Biochemist: How does a small protein grip a surface where leucines, alanines and aromatic rings lie among charged arginines and glutamates? That is the problem facing a 79-residue minibinder against a Hedgehog/Intein (Hint) domain-containing protein from Rhodobacterales.

The target is: MSETTQSKGIFVPTQAQCAQSLSLRLLAHRGLMTPRLTAAFGAMTADKVSITERDQRLTRKSRLISVESGEIILRAELSIVFENLPEMLVSQLRGTFTLFGQLLLDHKIDVSVAEPQIFQTPDGRYGRRTKITGTSGGIPICDVAEIMSYDPLLSVIAQRHQDQGRS

The starting binder is: SSEIKEFIEAYLKYVKSAPKSEKKNIVVDLLALFGLVSDEDRDEVRKKLDSKTDAQLVSMIRFLLVVKFLGFGSDDDDQ

The two are predicted to dock like this:
């Protein structure tokens, strides 16, 4: 409960910022993350899944892992309105390591993803917050927070050298 | 497009069989193509890649190729 979505540094990235940041190219879009992750990294799985249920919401925290490389790509926190989803999907969400976006695809749930709010953590990692709704009637499905973990050393080094080169 | 995907998968087949030193050079070249590595930083970045496994280097190459040549299928349409 201490971690909230009220992170500092919310902004809308420019096209120039997206061109210079691999994290932003992955995060700054109006779609499910799962198709981008599988395109970029192949098979994905979740680990360290933590589930709590409160106030008619299921909160799922997890790390999303590339199966091929073993690397943590991002950390996800999902606040899911489980009453608006098929019971079998919710059962799989509780009992498996399948990505939520994959479960939505597998169950053919037609969704809309809102324009993300991009933010930056104090240690310089990018993240996104967005909302997933059903395409019919705008039924709420999920609030999403995703924070990049992938290749932070190279990203930090490249960003630091660019900044220093301007001084 | 399916043609770009086929190219990327064929190239990755070659990359998987290449020596680790060649995988590292490919990563540095791709990062330079994105403007993320300057000429003066290439050796430093290449050395930092020593700590990566072959599978991690292949994954980095896949990610960089997909971002550069395939994209993520943005729904932005400027027509």
């Amino acid at each position: 409960m201490s971690e909230t979505t009220q992170s500092k540094g919310i902004f809308v990235p420019t096209q120039a910022q997206c061109a210079q940041s691999l994290s932003l190219r992955l995060l700054a879009h109006r779609g499910l993350m799962t198709p981008r992750l599988t395109a970029a990294f192949g098979a994905m799985t979740a680990d360290k899944v933590s589930i709590t249920e409160r106030d008619q919401r299921l909160t799922r925290k997890s790390r999303l892992i590339s199966v091929e490389s073993g690397e943590i790509i991002l950390r996800a926190e999902l606040s899911i309105v489980f009453e608006n989803l098929p019971e079998m999907l919710v059962s799989q969400l509780r009992g498996t390591f399948t990505l939520f976006g994959q479960l939505l695809l597998d169950h053919k749930i037609d969704v809309s993803v809102a324009e993300p709010q991009i933010f930056q953590t104090p240690d310089g990692r990018y993240g996104r917050r967005t909302k997933i709704t059903g395409t019919s009637g705008g039924i709420p499905i999920c609030d999403v927070a995703e924070i990049m973990s992938y290749d932070p050393l190279l990203s930090v080094i490249a960003q630091r050298h660019q900044d220093q080169g301007r001084s | 497009s399916s043609e770009i995907k086929e190219f990327i998968e064929a190239y990755l087949k070659y990359v998987k069989s290449a020596p680790k030193s060649e995988k590292k050079n490919i990563v540095v070249d791709l990062l330079a193509l994105f403007g993320l590595v300057s000429d003066e930083d290439r050796d430093e970045v290449r050395k930092k890649l020593d700590s990566k496994t072959d599978a991690q280097l292949v994954s980095m190459i896949r990610f960089l190729l997909v971002v550069k040549f395939l994209g993520f299928g943005s729904d932005d349409d400027d027509q």

Structural biologist: It has to cover nonpolar surface without stranding those charges. All structures and binding effects here are computed, not measured.

Biochemist: What does the binder substitution G71→I do?

Structural biologist: This loop glycine has no lasting target contact. The change is computed to be neutral and is not kept. I71 meets target R36, but the binder shifts and its F72 leaves target L26 and R36, so gains and losses may cancel.

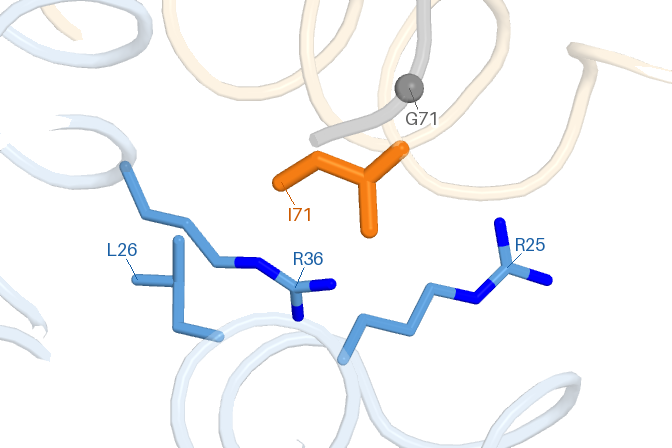
G71→I near target R25, L26 and R36, with the old residue gray, the new one orange and the target's residues blue. Only one of the repeated predictions is pictured each time, with dashes for its possible hydrogen bonds; the description keeps to bonds found in a majority of the models.

Biochemist: And S59→H, in helix 4?

Structural biologist: The serine grazes target A40, F41, S66, S69, E71 and Y150. With histidine, the design is far less likely to bind, by the model, and cannot be reliably placed. The ring is probably too large for that enclosed spot.

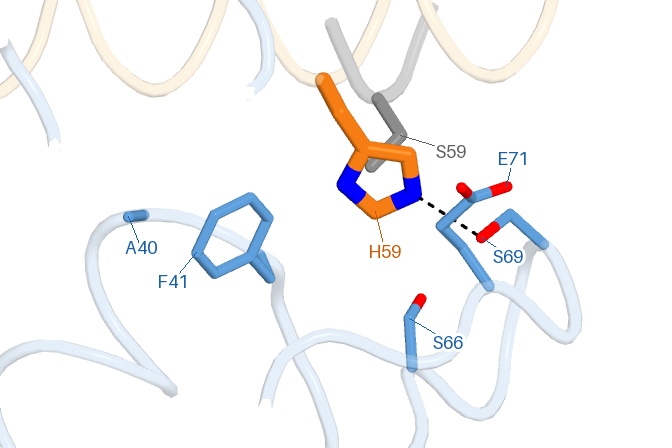
S59→H with target A40, F41, S66, S69 and E71.

Biochemist: What about S59→I together with E44→S and Q56→H?

Structural biologist: Besides that serine, this replaces Q56, which rests against target E71, and E44 in helix 3, which has no regular partner. The variant is computed to be strongly unfavorable, with no dependable binding geometry. Crowding at 59 would fit again, though the substitutions cannot be separated.

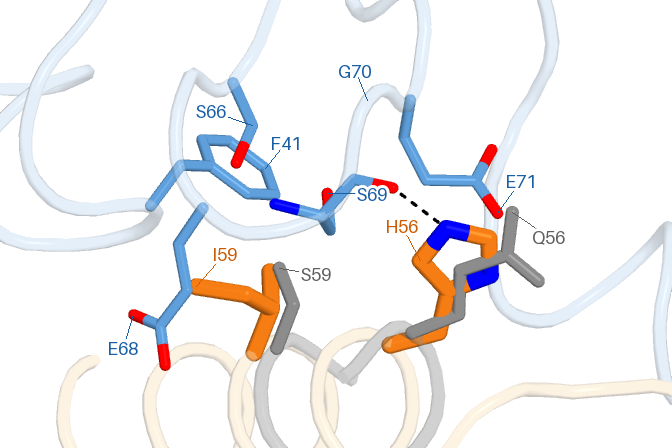
S59→I and Q56→H with target F41, S66, E68, S69, G70 and E71.

Biochemist: Suppose helix 4 takes A55→S, M60→L and R62→F.

Structural biologist: A55 brushes target E68 and S69, M60 brushes target Y150 and L154, and R62 lies across target A40 and F41. By the model, binding becomes much less likely. The placement is too uncertain for contacts to explain why.

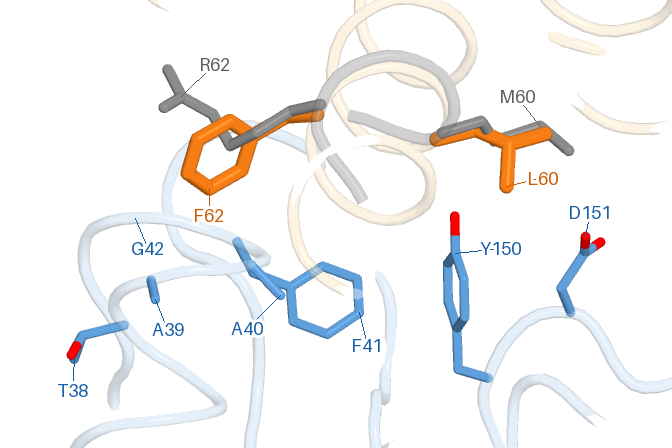
R62→F and M60→L, overlaid on the earlier design's pose, with target T38, A39, A40, F41, G42, Y150 and D151.

Biochemist: How do E44→P, A55→V and Q56→K fare?

Structural biologist: Beforehand, E44 is free, A55 just reaches the target's E68–S69 loop, and Q56 meets target E71. Predicted binding is about the same, so the starting design stays. V55 sits more fully against the loop, K56 still meets E71, and P44 remains free. Binder F34 loses target R25, perhaps offsetting the gains.

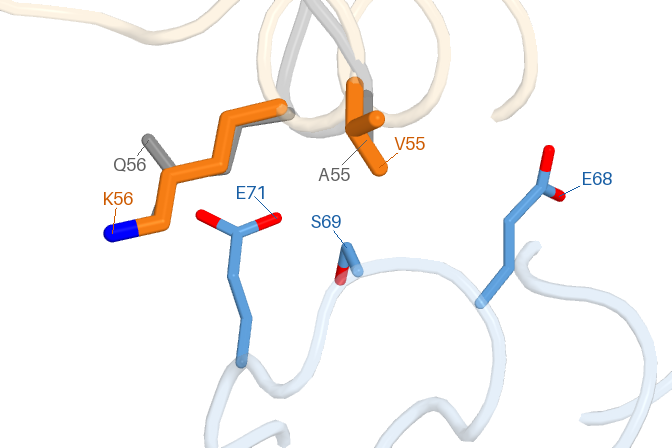
A55→V and Q56→K with target E68, S69 and E71.

Biochemist: And A55→I alone?

Structural biologist: Alanine's methyl only skims target E68 and S69. This substitution is computed to be favorable and gives the best design so far. Isoleucine settles against both residues, probably filling space that alanine leaves open. Even polar residues have carbon atoms for a nonpolar neighbor to cover.

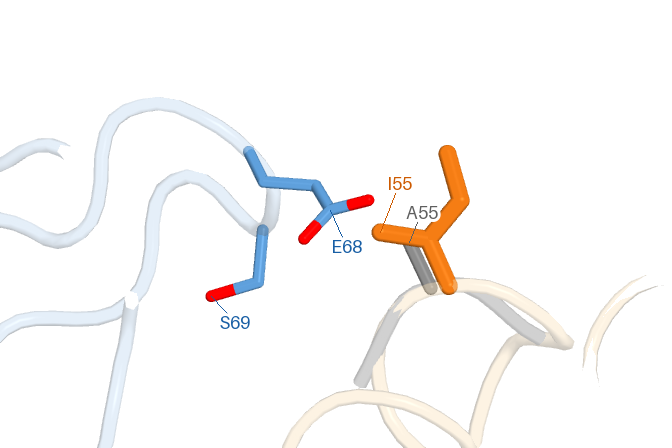
A55→I with target E68 and S69.

Biochemist: With I55 carried forward, what does L70→I do?

Structural biologist: L70, in helix 4, makes no persistent target contact. The variant is less likely to bind, by the model. I70 makes none either, so contacts do not explain it; isoleucine's branching near the backbone may suit the helix less.

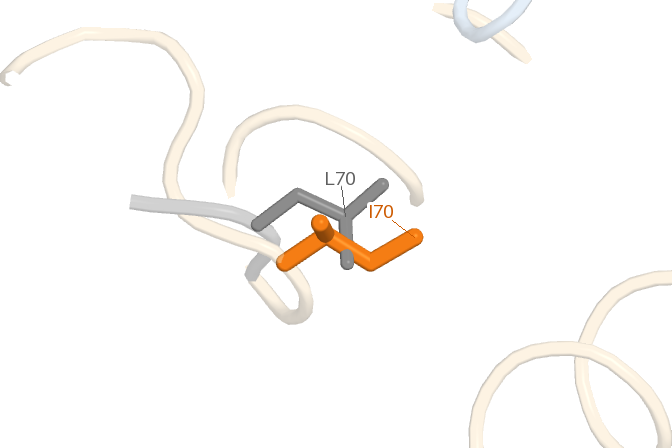
L70→I, with no target residue close enough to draw.

Biochemist: What about L36→Q, Q56→K and V67→L?

Structural biologist: Loop residue L36 touches target L22, Q56 touches target E71, and V67 in helix 4 touches target L22 and R25. The combination is computed to be highly unfavorable. Q36 leaves L22, while L67 keeps valine's partners and K56 forms a salt bridge with E71. Lost nonpolar contact or extra bulk at 67 might outweigh that charge pair.

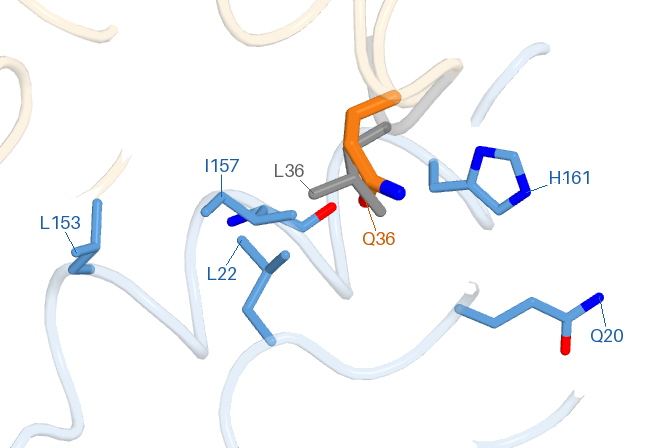
L36→Q with target Q20, L22, L153, I157 and H161.

Biochemist: And L36→M with V45→L and R62→L?

Structural biologist: L36 leans on target L22, V45 in helix 3 grazes target I157, and R62 covers target A40 and F41. The model makes this variant far less likely to bind and finds no convincing arrangement. Losing the arginine is one suspect.

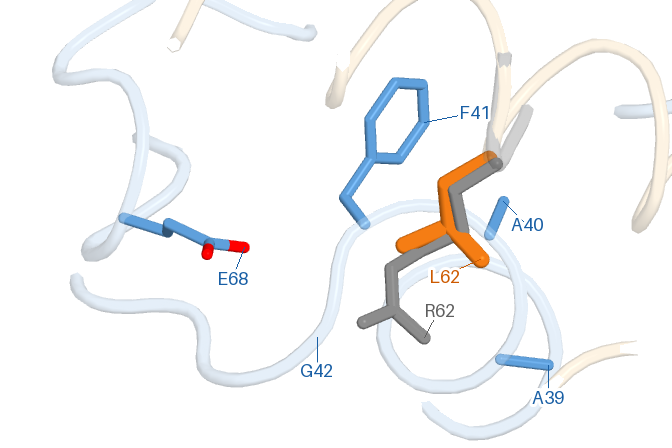
R62→L, overlaid on the earlier design's pose, with target A39, A40, F41, G42 and E68.

Biochemist: F63→Y adds a hydroxyl. What happens?

Structural biologist: F63, in helix 4, nestles among target L22, F41 and Y150. Tyrosine is computed to be unfavorable. It keeps those neighbors and hydrogen-bonds to the L22 backbone, but that bond may not repay the cost of taking a hydroxyl out of water.

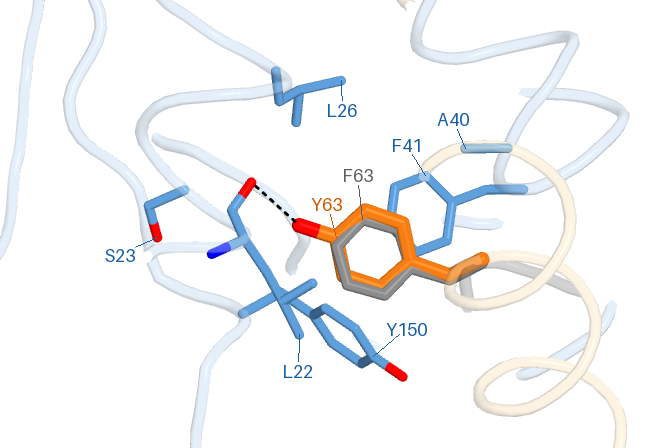
F63→Y with target L22, S23, L26, A40, F41 and Y150.

Biochemist: What does R62→E do by itself?

Structural biologist: It reverses the charge lying over target A40 and F41. Binding is much less likely, by the model, and no trustworthy complex emerges. Here position 62 is isolated. Glutamate may be repelled by nearby target E68, but variants with uncharged replacements also fare badly, suggesting that arginine's reach and hydrogen-bond donors matter.

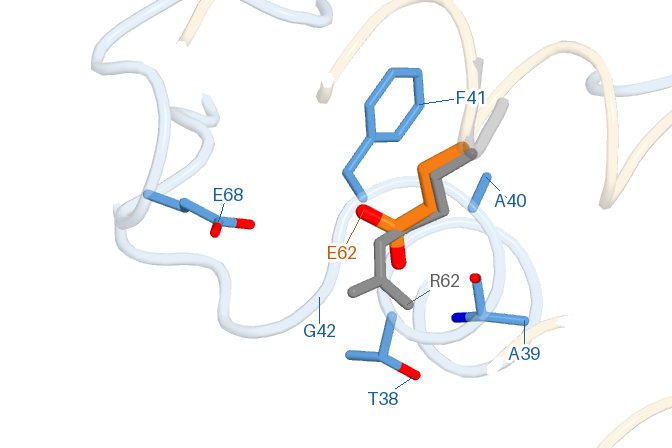
R62→E, overlaid on the earlier design's pose, with target T38, A39, A40, F41, G42 and E68.

Biochemist: And R62→H alongside M60→L and V66→L?

Structural biologist: In the best design so far, M60 contacts target P152, while R62 and V66 share the target's A39–F41 stretch. This set is computed to be very unfavorable, leaving the binder's position unresolved. Shorter, mostly neutral histidine probably cannot stand in for arginine, though either leucine could contribute.

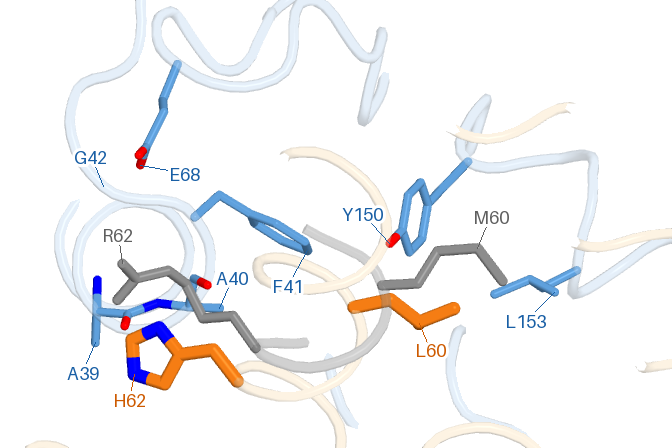
R62→H and M60→L with target A39, A40, F41, G42, E68, Y150 and L153.

Biochemist: What about K5→L, L36→Q and E44→Y?

Structural biologist: K5, in helix 1, and E44 have no stable partners on the target, and L36 touches target L22. The variant is more likely to bind, by the model, and becomes the best design so far. The binder shifts: L5 meets target A39, Y44 lies against target R160, and D76 forms a salt bridge with target R36. Q36 only skims target Q20, L154 and I157.

Leucine suits an alanine's methyl, and an aromatic ring suits arginine's flat charged group, so the gain may come from a broader interface. No single substitution can be credited, and Q36 also appears in an earlier, unfavorable variant.

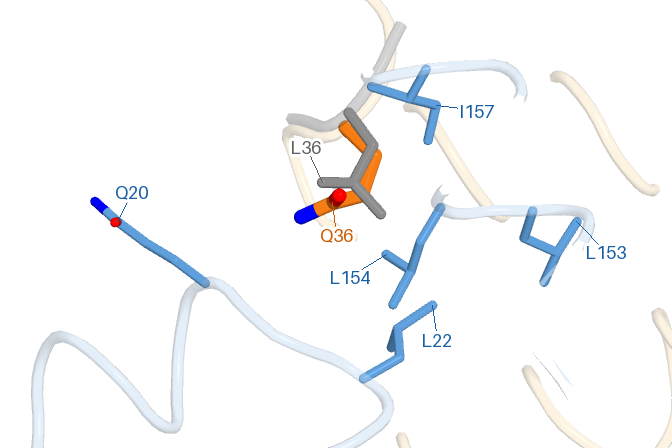
L36→Q with target Q20, L22, L153, L154 and I157.

Biochemist: Keeping those three, what does K48→A do?

Structural biologist: K48, in helix 3, rests on target V156. Predicted binding hardly changes, and lysine stays. Alanine still reaches V156, suggesting that this contact needs neither length nor charge, although binder D76 loses its salt bridge.

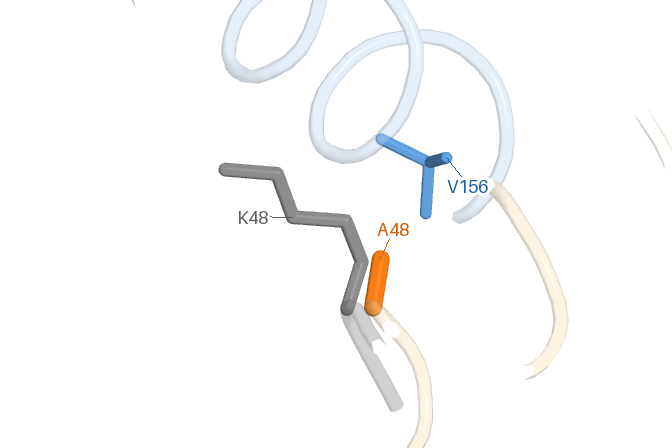
K48→A with target V156.

Biochemist: And V27→L, in helix 2?

Structural biologist: The valine lightly touches target L153. Leucine is computed to be strongly unfavorable. That touch and binder D76's salt bridge disappear, while binder R62 gains a hydrogen bond to the target A40 backbone. These changes hardly explain so large an effect; perhaps leucine disturbs the binder's own core.

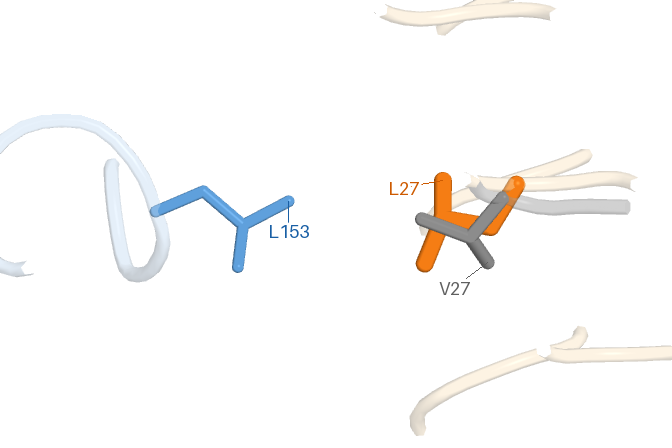
V27→L with target L153.

Biochemist: How about V66→G, F72→N and D77→S?

Structural biologist: V66 covers target A39 and A40. Loop residue F72 lies against target R25, L26 and R36, with a backbone hydrogen bond to R25, and D77 grazes target A28 and R30. By the model, this variant is far less likely to bind. N72 and S77 hold no contacts, and G66 scarcely reaches the alanines. Losing the ring plausibly uncovers nonpolar surface, and glycine may also loosen helix 4.

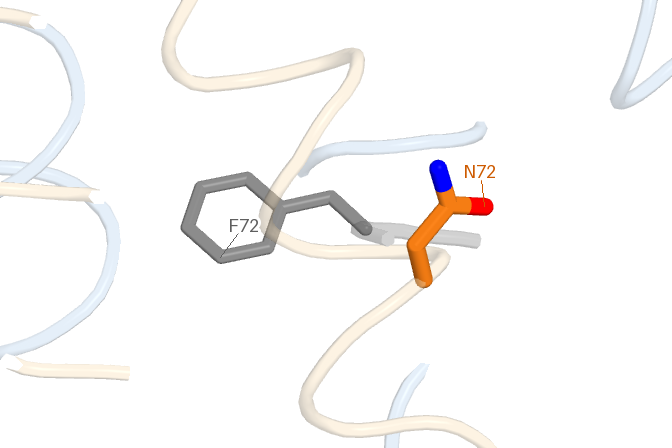
F72→N, with the old binder overlaid on the new pose and no target residue close enough to draw.

Biochemist: And V66→N, D77→F and Q79→R?

Structural biologist: V66 sits on target A39 and A40, D77 skims target A28 and R30, and Q79 skims R30 too. The result is computed to be roughly neutral and is not kept. N66 stays on both alanines and hydrogen-bonds to their backbone, F77 finds target Q15, and R79 has no partner. Binder R62 pairs with target E68 but loses its hold on A39 and A40, and binder I55 leaves target S69, so the exchanges may balance.

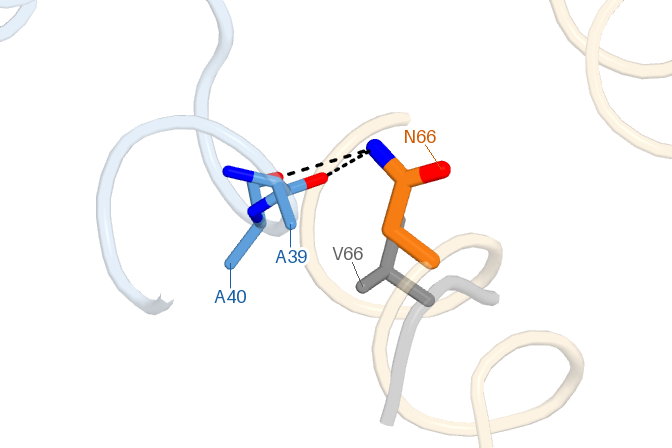
V66→N with target A39 and A40.

Biochemist: Which design comes out best overall?

Structural biologist: The one carrying K5→L, L36→Q, E44→Y and A55→I. By the model, it is far more likely to bind than the starting design, and its interface is predicted with confidence.

Its sequence is: SSEILEFIEAYLKYVKSAPKSEKKNIVVDLLALFGQVSDEDRDYVRKKLDSKTDIQLVSMIRFLLVVKFLGFGSDDDDQ

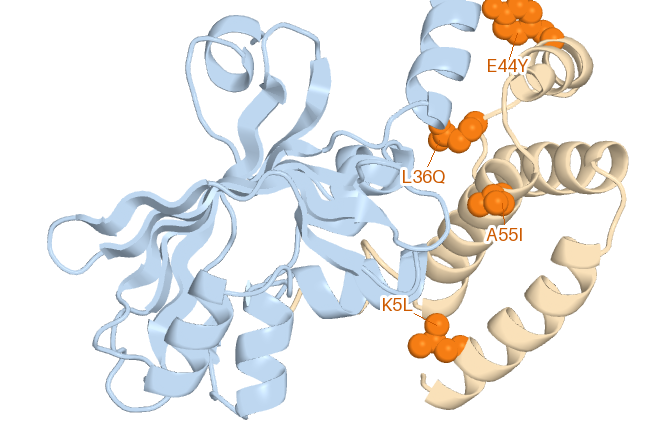
The final complex, with the target pale blue, the binder pale orange and side chains that differ from the start as orange spheres.

Biochemist: So what does this target want from a binder?

Structural biologist: The predictions favor an interface built on helix 4. That means arginine at 62 over target A39, A40 and F41, phenylalanine at 63 among target L22, L26, F41 and Y150, isoleucine at 55 against target E68 and S69, and a small residue such as serine at 59. Position 66 seems to need a side chain that covers the target's alanines, with valine or, in one combination, asparagine serving.

Around that center, they favor keeping binder F72 against target R25, L26 and R36, and adding L5 by target A39 and Y44 by target R160, though this evidence comes from grouped substitutions. They argue against bulk at 59, replacing R62 or adding a hydroxyl at 63. They also favor leaving V27 and L70 alone despite their scant target contact, and not counting on an extra hydrogen bond or salt bridge to improve a design.